Designing a minibinder against D-alanyl-D-alanine dipeptidase

Target sequence: MPDKQQLIHITPETHRVELDLAYATANNFTGKPIYKEAHCLLLAPAEAGLRKAVELADSIGMKLRIFDAYRPPQAQQVLWDFLPDPTFIAELGRGSNHSRGTALDLTLIDSNGEALDMGTGFDAMVKESEHFHKGLPQHVQRNRLLLLGIMHAAGFTHIASEWWHYEIPGSRALPIIDNSESGPLKLM

Starting binder sequence: EPPRLSPAEEERAERIYRNYVEPRGGITLAALHRAVKADAGGAMSDEEIRLFIWAFMRRYFPPSPIQ

Folding the sequences together gives this model.
């Protein structure tokens, strides 16, 4: 029987990251908490990549702050029900790579505890959130390149539209992990 | 398709864009929800806010699905 991959619990204590799980709070698109429990979970390849990314960020005096990781398909359904428009919400049949356990939304935090200026905020759905957008100030471009370099060196790849989103190559081929299959730590 | 905005709703949309989006060079989706709710001052139901946000996004934001 093929081995079922297990989601690994990510905490500030075990992984030396900051957590700001936006969908566990009202600070999200719907205005209401979507996750019932604020757990950060990743499959082993992404968990290993995260540990490497933390080491790389640490080497330049910085930390990572995670906005989202494993997102149950039930949460994706909540987003879709709020705005059932494939222009803005990934289609449920295709699913989100967050629901496959191998995607992260994150930013860099400097030695003073301040998030680097990335030009736009997490989930700002504007052209200025695209990687390499030509109209960005130089310091924003440098900050995004720092995150890009760290995450690629750690084994992730980016997507063009979102400076905050990183995923393990080949994520699309992995199965969606239902909330019932996420192990003992249920987000929904 | 999102609902068409009434003339009053179009004025609200332009006011929200001018007051919350233009000064910051953009807006997060969470901040958009808060801005619409604040501008409404309790005058809009949750469903009206949802429909307004949908129409607002179609009017002002390029396609970029939440991953």
């Amino acid at each position: 029987m093929p081995d079922k991959q297990q989601l690994i619990h990510i905490t500030p204590e075990t992984h030396r990251v900051e957590l700001d799980l936006a969908y566990a709070t009202a600070n999200n698109f719907t205005g209401k908490p979507i996750y019932k429990e604020a757990h950060c979970l990743l499959l082993a390849p992404a968990e290993a990549g995260l540990r490497k990314a933390v080491e790389l960020a640490d080497s330049i005096g910085m930390k990572l702050r995670i906005f989202d990781a494993y997102r149950p398909p039930q949460a994706q359904q909540v987003l879709w029900d709020f705005l059932p428009d494939p222009t803005f919400i990934a289609e449920l049949g295709r699913g989100s790579n967050h629901s496959r356990g191998t995607a992260l939304d994150l930013t860099l935090i400097d030695s003073n505890g301040e998030a680097l200026d990335m030009g736009t905020g997490f989930d700002a759905m504007v052209k200025e959130s695209e990687h390499f957008h030509k109209g960005l100030p130089q310091h924003v471009q440098r900050n995004r390149l720092l995150l890009l370099g760290i995450m690629h060196a750690a084994g992730f790849t980016h997507i063009a539209s979102e400076w905050w989103h990183y995923e393990i190559p080949g994520s699309r081929a992995l199965p969606i992990i239902d909330n019932s299959e996420s192990g003992p730590l249920k987000l929904m | 398709e999102p609902p068409r905005l009434s003339p009053a709703e179009e004025e609200r949309a332009e006011r929200i864009y001018r007051n919350y989006v233009e000064p910051r060079g953009g807006i997060t989706l969470a901040a958009l929800h808060r801005a619409v709710k604040a501008d409404a001052g309790g005058a809009m139901s949750d469903e009206e806010i949802r429909l307004f946000i949908w129409a607002f996004m179609r009017r002002y934001f390029p396609p970029s699905p939440i991953q």

Every structure and outcome here comes from computational prediction, and no binding has been measured.

Trial 1, A30K/I66W, renders the binder less potent in prediction than the starting design, our initial reference. Lys30, in the binder's second helix, touches target Asn27 and Asn28 just as alanine does, and loop position 66 finds no lasting partner with either side chain. The binder shifts on the target, but neither mutation can be singled out.

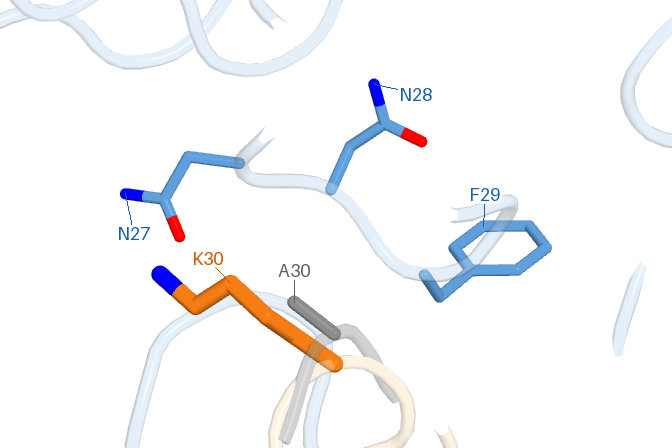
A30K near target Asn27, Asn28 and Phe29, with the old side chain gray, the new one orange and target residues blue. Each close-up shows one of several predicted models, with close polar atoms joined by dashes; a bond that most other predictions lack is treated as absent in the text.

In trial 2, T28F/A30F likely loses on binding against the reference. The rings reach only the existing partners, target Gly121 from loop position 28 and target Asn27 and Asn28 from position 30. Binder His33 also loses its hydrogen bond to the backbone of target Phe29, so the added bulk may disturb the fit.

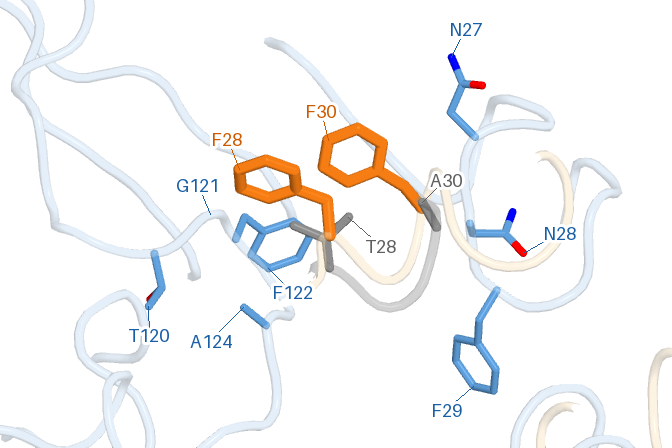
T28F/A30F near target Asn27, Asn28 and Gly121.

With W54R in trial 3, predicted binding suffers badly. Trp54, in the binder's third helix, lies across target Leu83, Pro84 and Asp85 and hydrogen bonds to the aspartate. With arginine, the complex cannot be modelled reliably. A positive charge might seem to suit Asp85, but it probably cannot replace the broad ring.

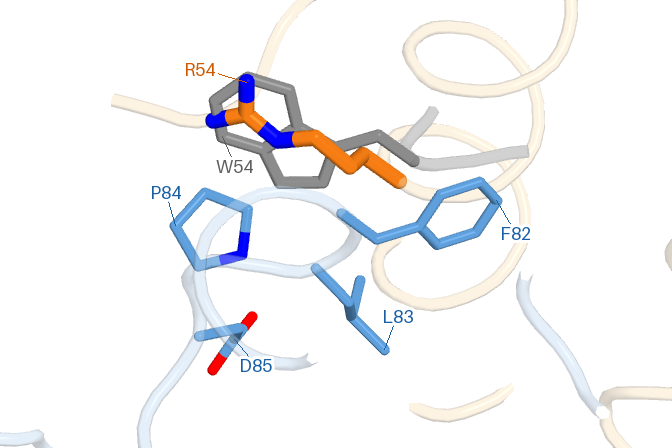
W54R beside target Leu83, Pro84 and Asp85.

Trial 4 builds Q67N from the reference, and it is predicted to be the stronger binder. This terminal residue trades a backbone hydrogen bond to target Ser96 for backbone bonds to target Arg71 and Glu162. It also bonds to Glu162 through its side chain and rests against target Ile159, while binder Ile66 reaches target Phe29. The shorter amide seems to seat the tail better, and Q67N joins the reference.

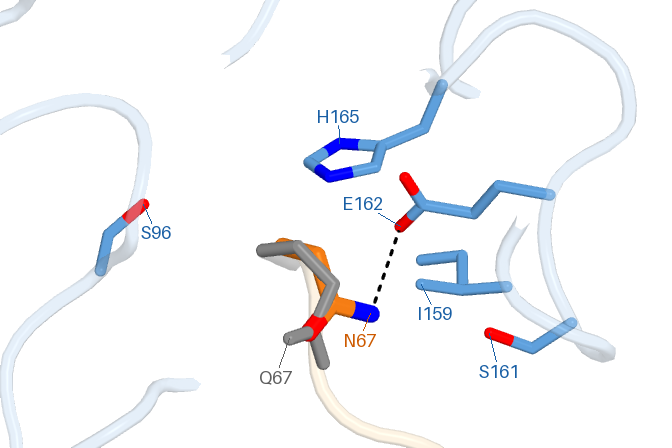
Q67N among target Ser96, Ile159 and Glu162.

In trial 5, L29M/I53R renders the binder far less potent in prediction. In the reference, Leu29 of the second helix nestles against target Phe29, Asp123 and Met125, and Ile53 of the third meets target Phe29 and Phe82. The variant has no dependable placement. Putting a charge against aromatic rings is plausibly costly, though the methionine may contribute too.

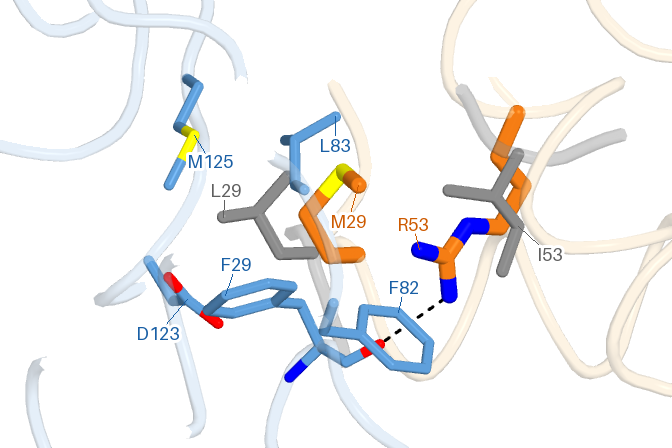
L29M/I53R near target Phe29, Phe82 and Met125.

Against the reference, L29Q/I66V in trial 6 likely loses on binding by a wide margin. Gln29 keeps leucine's neighbors but loses the backbone hydrogen bond to target Asp123. Binder Ile66 by now touches target Phe29, Ile89 and Met125 and bonds to the backbone of Phe88, whereas valine holds none of these steadily. Either mutation could weaken this hydrophobic cluster.

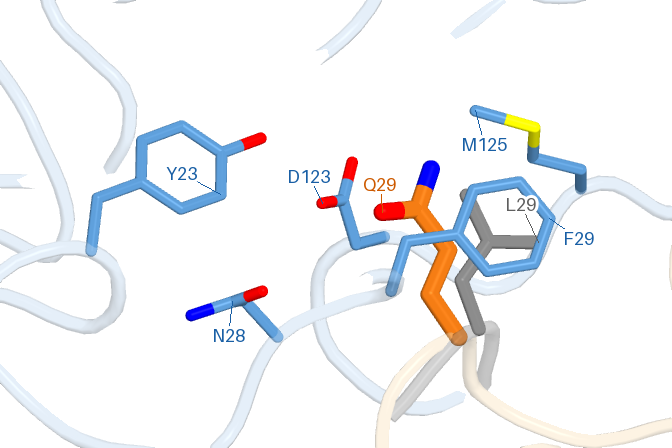
L29Q beside target Phe29, Asp123 and Met125.

With I53F in trial 7, predicted binding suffers. Phenylalanine meets the same target rings as isoleucine, Phe29 and Phe82. Binder His33 gains contact with target Phe29 while binder Met57 loses it, an exchange that does not clearly explain the result.

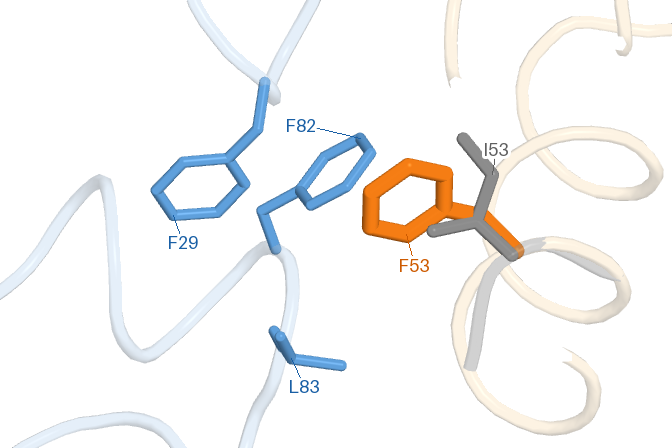
I53F beside target Phe29 and Phe82.

The P65Q variant of trial 8 is expected to bind more strongly than the reference. Pro65, in the binder's tail, only grazes the target. Glutamine hydrogen bonds to the backbone of target Pro86 and lies along Phe88, Ile89 and Ala90, presumably helped by its reach and an amide that can donate hydrogen bonds. P65Q is carried forward.

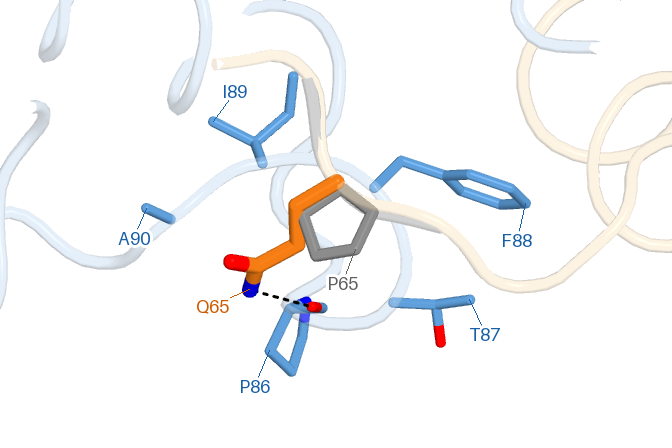
P65Q along target Pro86, Phe88, Ile89 and Ala90.

In trial 9, P63R/N67D renders the binder much less potent in prediction. Binder Pro63 brushes target Thr87 and Phe88, and arginine finds no stable partner. Asp67 keeps the backbone bonds but loses the side-chain bond to target Glu162 and brings a negative charge near target Glu167. Repulsion is a reasonable suspect, although the arginine's share is unknown.

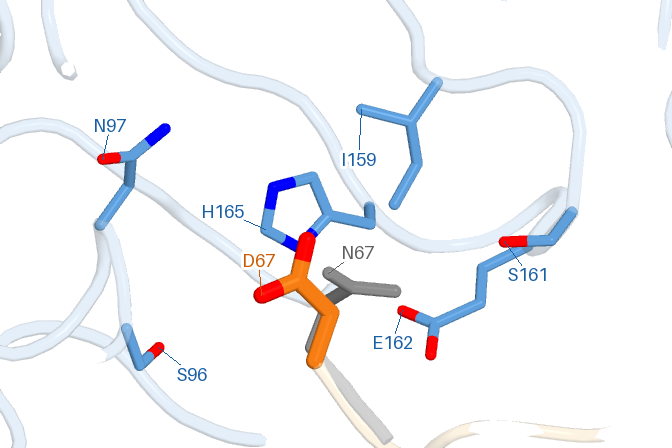
N67D near target Ile159, Glu162 and His165.

Trial 10, P62Y, likely loses on binding against the reference. Binder Pro62 touches target Val126, and tyrosine keeps that contact, extends to target Lys127 and hydrogen bonds to Glu130. These gains do not explain a loss. Perhaps proline's rigidity helps organize the tail.

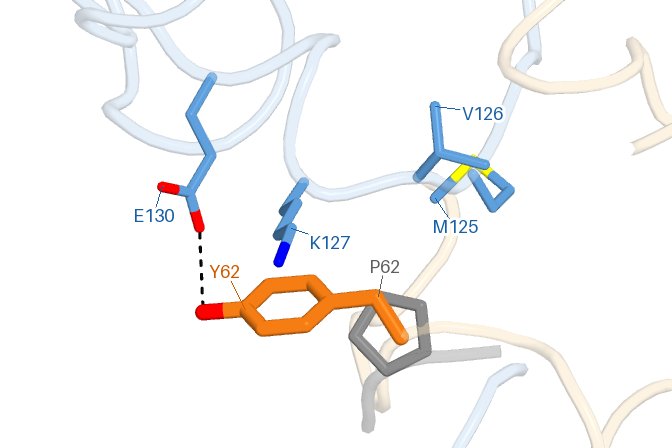
P62Y near target Val126, Lys127 and Glu130.

With M57W in trial 11, predicted binding suffers heavily. Met57, in the third helix, fits among target Phe29, Leu83 and Phe88. Tryptophan adds target Met125, but binder Phe61 leaves target Phe88 and binder Gln65 leaves target Ile89. The rigid ring probably crowds a space that suits a flexible chain.

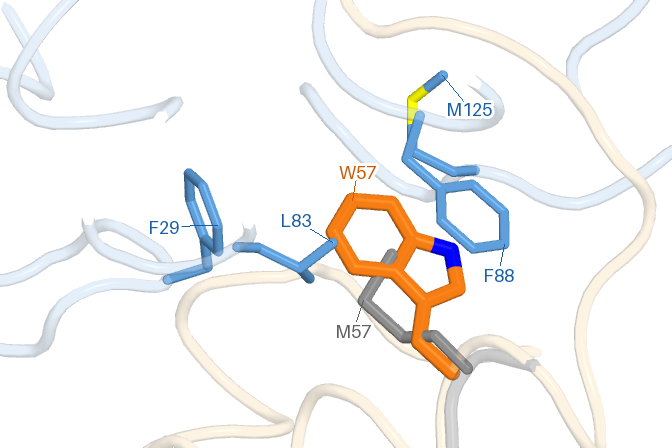
M57W among target Phe29, Leu83, Phe88 and Met125.

Trial 12 builds I53F/S64H from the reference, and it is modelled as the stronger binder. Phe53 touches target Phe29 and Phe82, where isoleucine in this reference reaches only Phe82. In the tail, Ser64's backbone bond to target Thr87 gives way to a His64 hydrogen bond with target Glu130 and contact with Ser161. I53F alone lost on an earlier reference and S64H is untested alone, so the gain belongs to the pair. Both are kept.

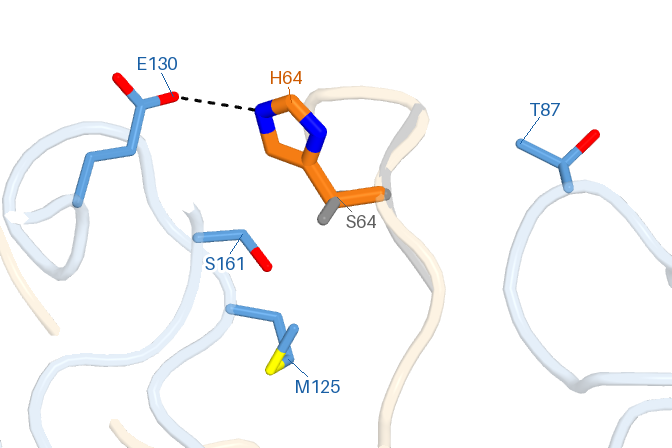
S64H near target Thr87, Glu130 and Ser161.

In trial 13, T28G renders the binder less potent in prediction. Thr28, just before the second helix, rests on target Gly121 and Ala124, while glycine merely skims that loop. The bond from binder His64 to target Glu130 also disappears. Removing the side chain may both cost contact and loosen the backbone.

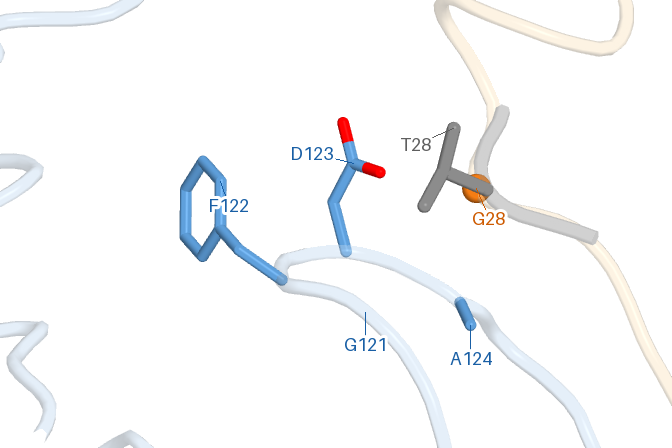
T28G beside target Gly121, Asp123 and Ala124.

Against the reference, H33R in trial 14 likely loses heavily on binding. His33, in the second helix, hydrogen bonds to the backbone of target Phe29 and fits against Phe29, Thr30, Gly31 and Phe82. Arginine hardly engages them, and binder His64 again lets go of target Glu130. The site appears to need a compact polar ring.

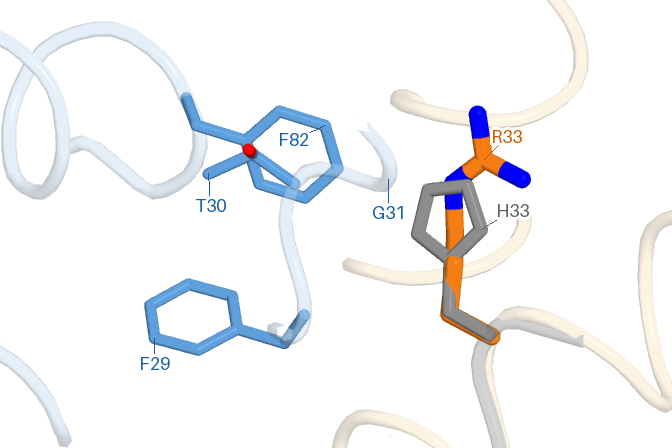
H33R near target Phe29, Thr30, Gly31 and Phe82.

With L29I in trial 15, predicted binding suffers greatly. Isoleucine retains contact with target Phe29 and Met125 and the backbone bond to Asp123, so the local contacts do not explain the drop. Elsewhere, binder Thr28, Pro62 and His64 lose target Ala124, Val126 and Glu130, respectively. Every variant replacing Leu29 fares badly, suggesting that its exact shape helps position the binder.

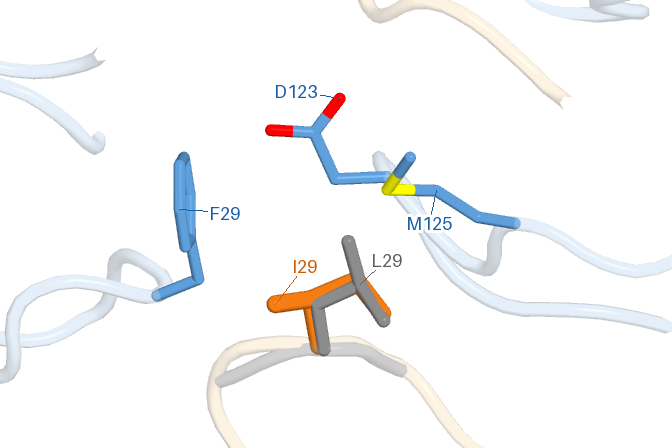
L29I beside target Phe29, Asp123 and Met125.

The W54R/Q65N variant of trial 16 is predicted to bind far more weakly than the reference. It replaces the tryptophan covering target Leu83 through Asp85 and shortens the glutamine reaching target Pro86, and no trustworthy arrangement emerges. W54R alone had the same effect, so we learn little about Q65N.

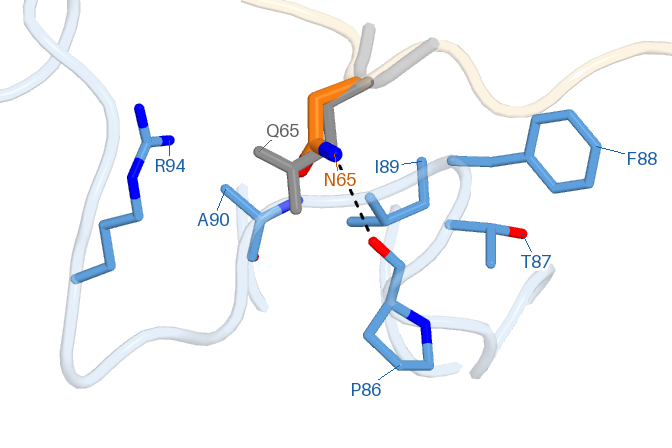
Q65N near target Pro86, Phe88 and Ala90.

In trial 17, R58V renders the binder less potent in prediction. Arg58, in the third helix, forms a salt bridge with target Asp85 and leans on target Phe88. Valine scarcely reaches either, which suggests that both length and charge matter here.

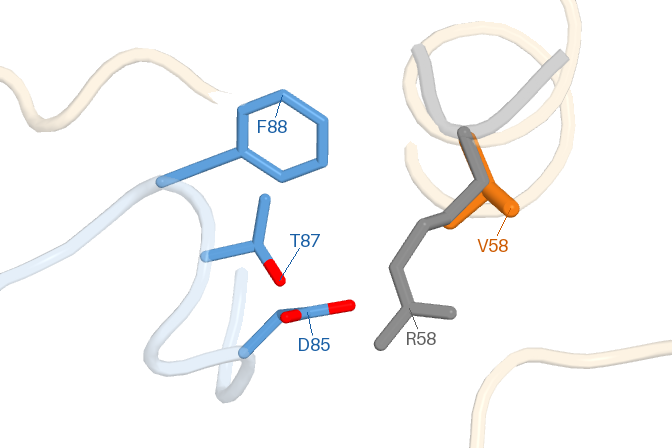
R58V near target Asp85 and Phe88.

The best design is therefore that of trial 12, carrying I53F/S64H/Q65 in the tail and helix changes described above, in full I53F/S64H/P65Q/Q67N. Its interface is modelled with confidence, and its predicted binding is far better than the starting design's.

Final binder sequence: EPPRLSPAEEERAERIYRNYVEPRGGITLAALHRAVKADAGGAMSDEEIRLFFWAFMRRYFPPHQIN

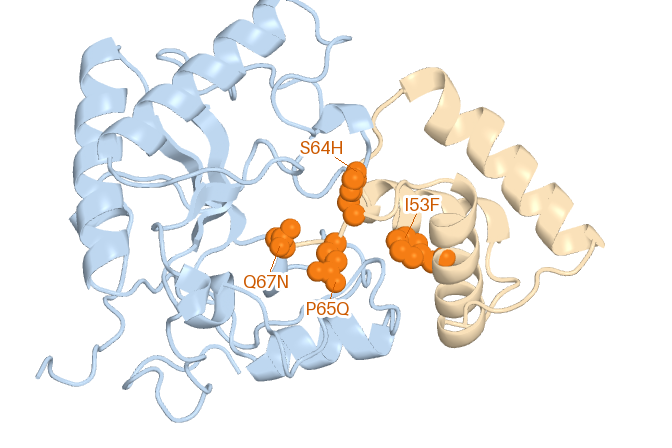
The final complex, with the target pale blue, the binder pale orange and side chains that differ from the start as orange spheres.

For this target, the predictions favor closely fitted hydrophobic side chains around target Phe29, Phe82, Leu83, Phe88 and Met125. On the binder, that means leucine at 29, tryptophan at 54 and methionine at 57, with isoleucine retained at 66 and phenylalanine at 53 supported only alongside His64. They also favor binder His33 bonding to the target backbone, Arg58 pairing with target Asp85, and keeping Thr28 and Pro62.

In the binder's tail, the predictions favor polar groups that reach specific target partners: Gln65 to the Pro86 backbone, Asn67 to Glu162 and, within its tested pair, His64 to Glu130. They argue against arginine at 33 or 54, extra bulk at 57 and even a conservative swap at 29, and more tentatively against large residues at 30 or an acid at 67. Added contacts alone do not ensure better predicted binding.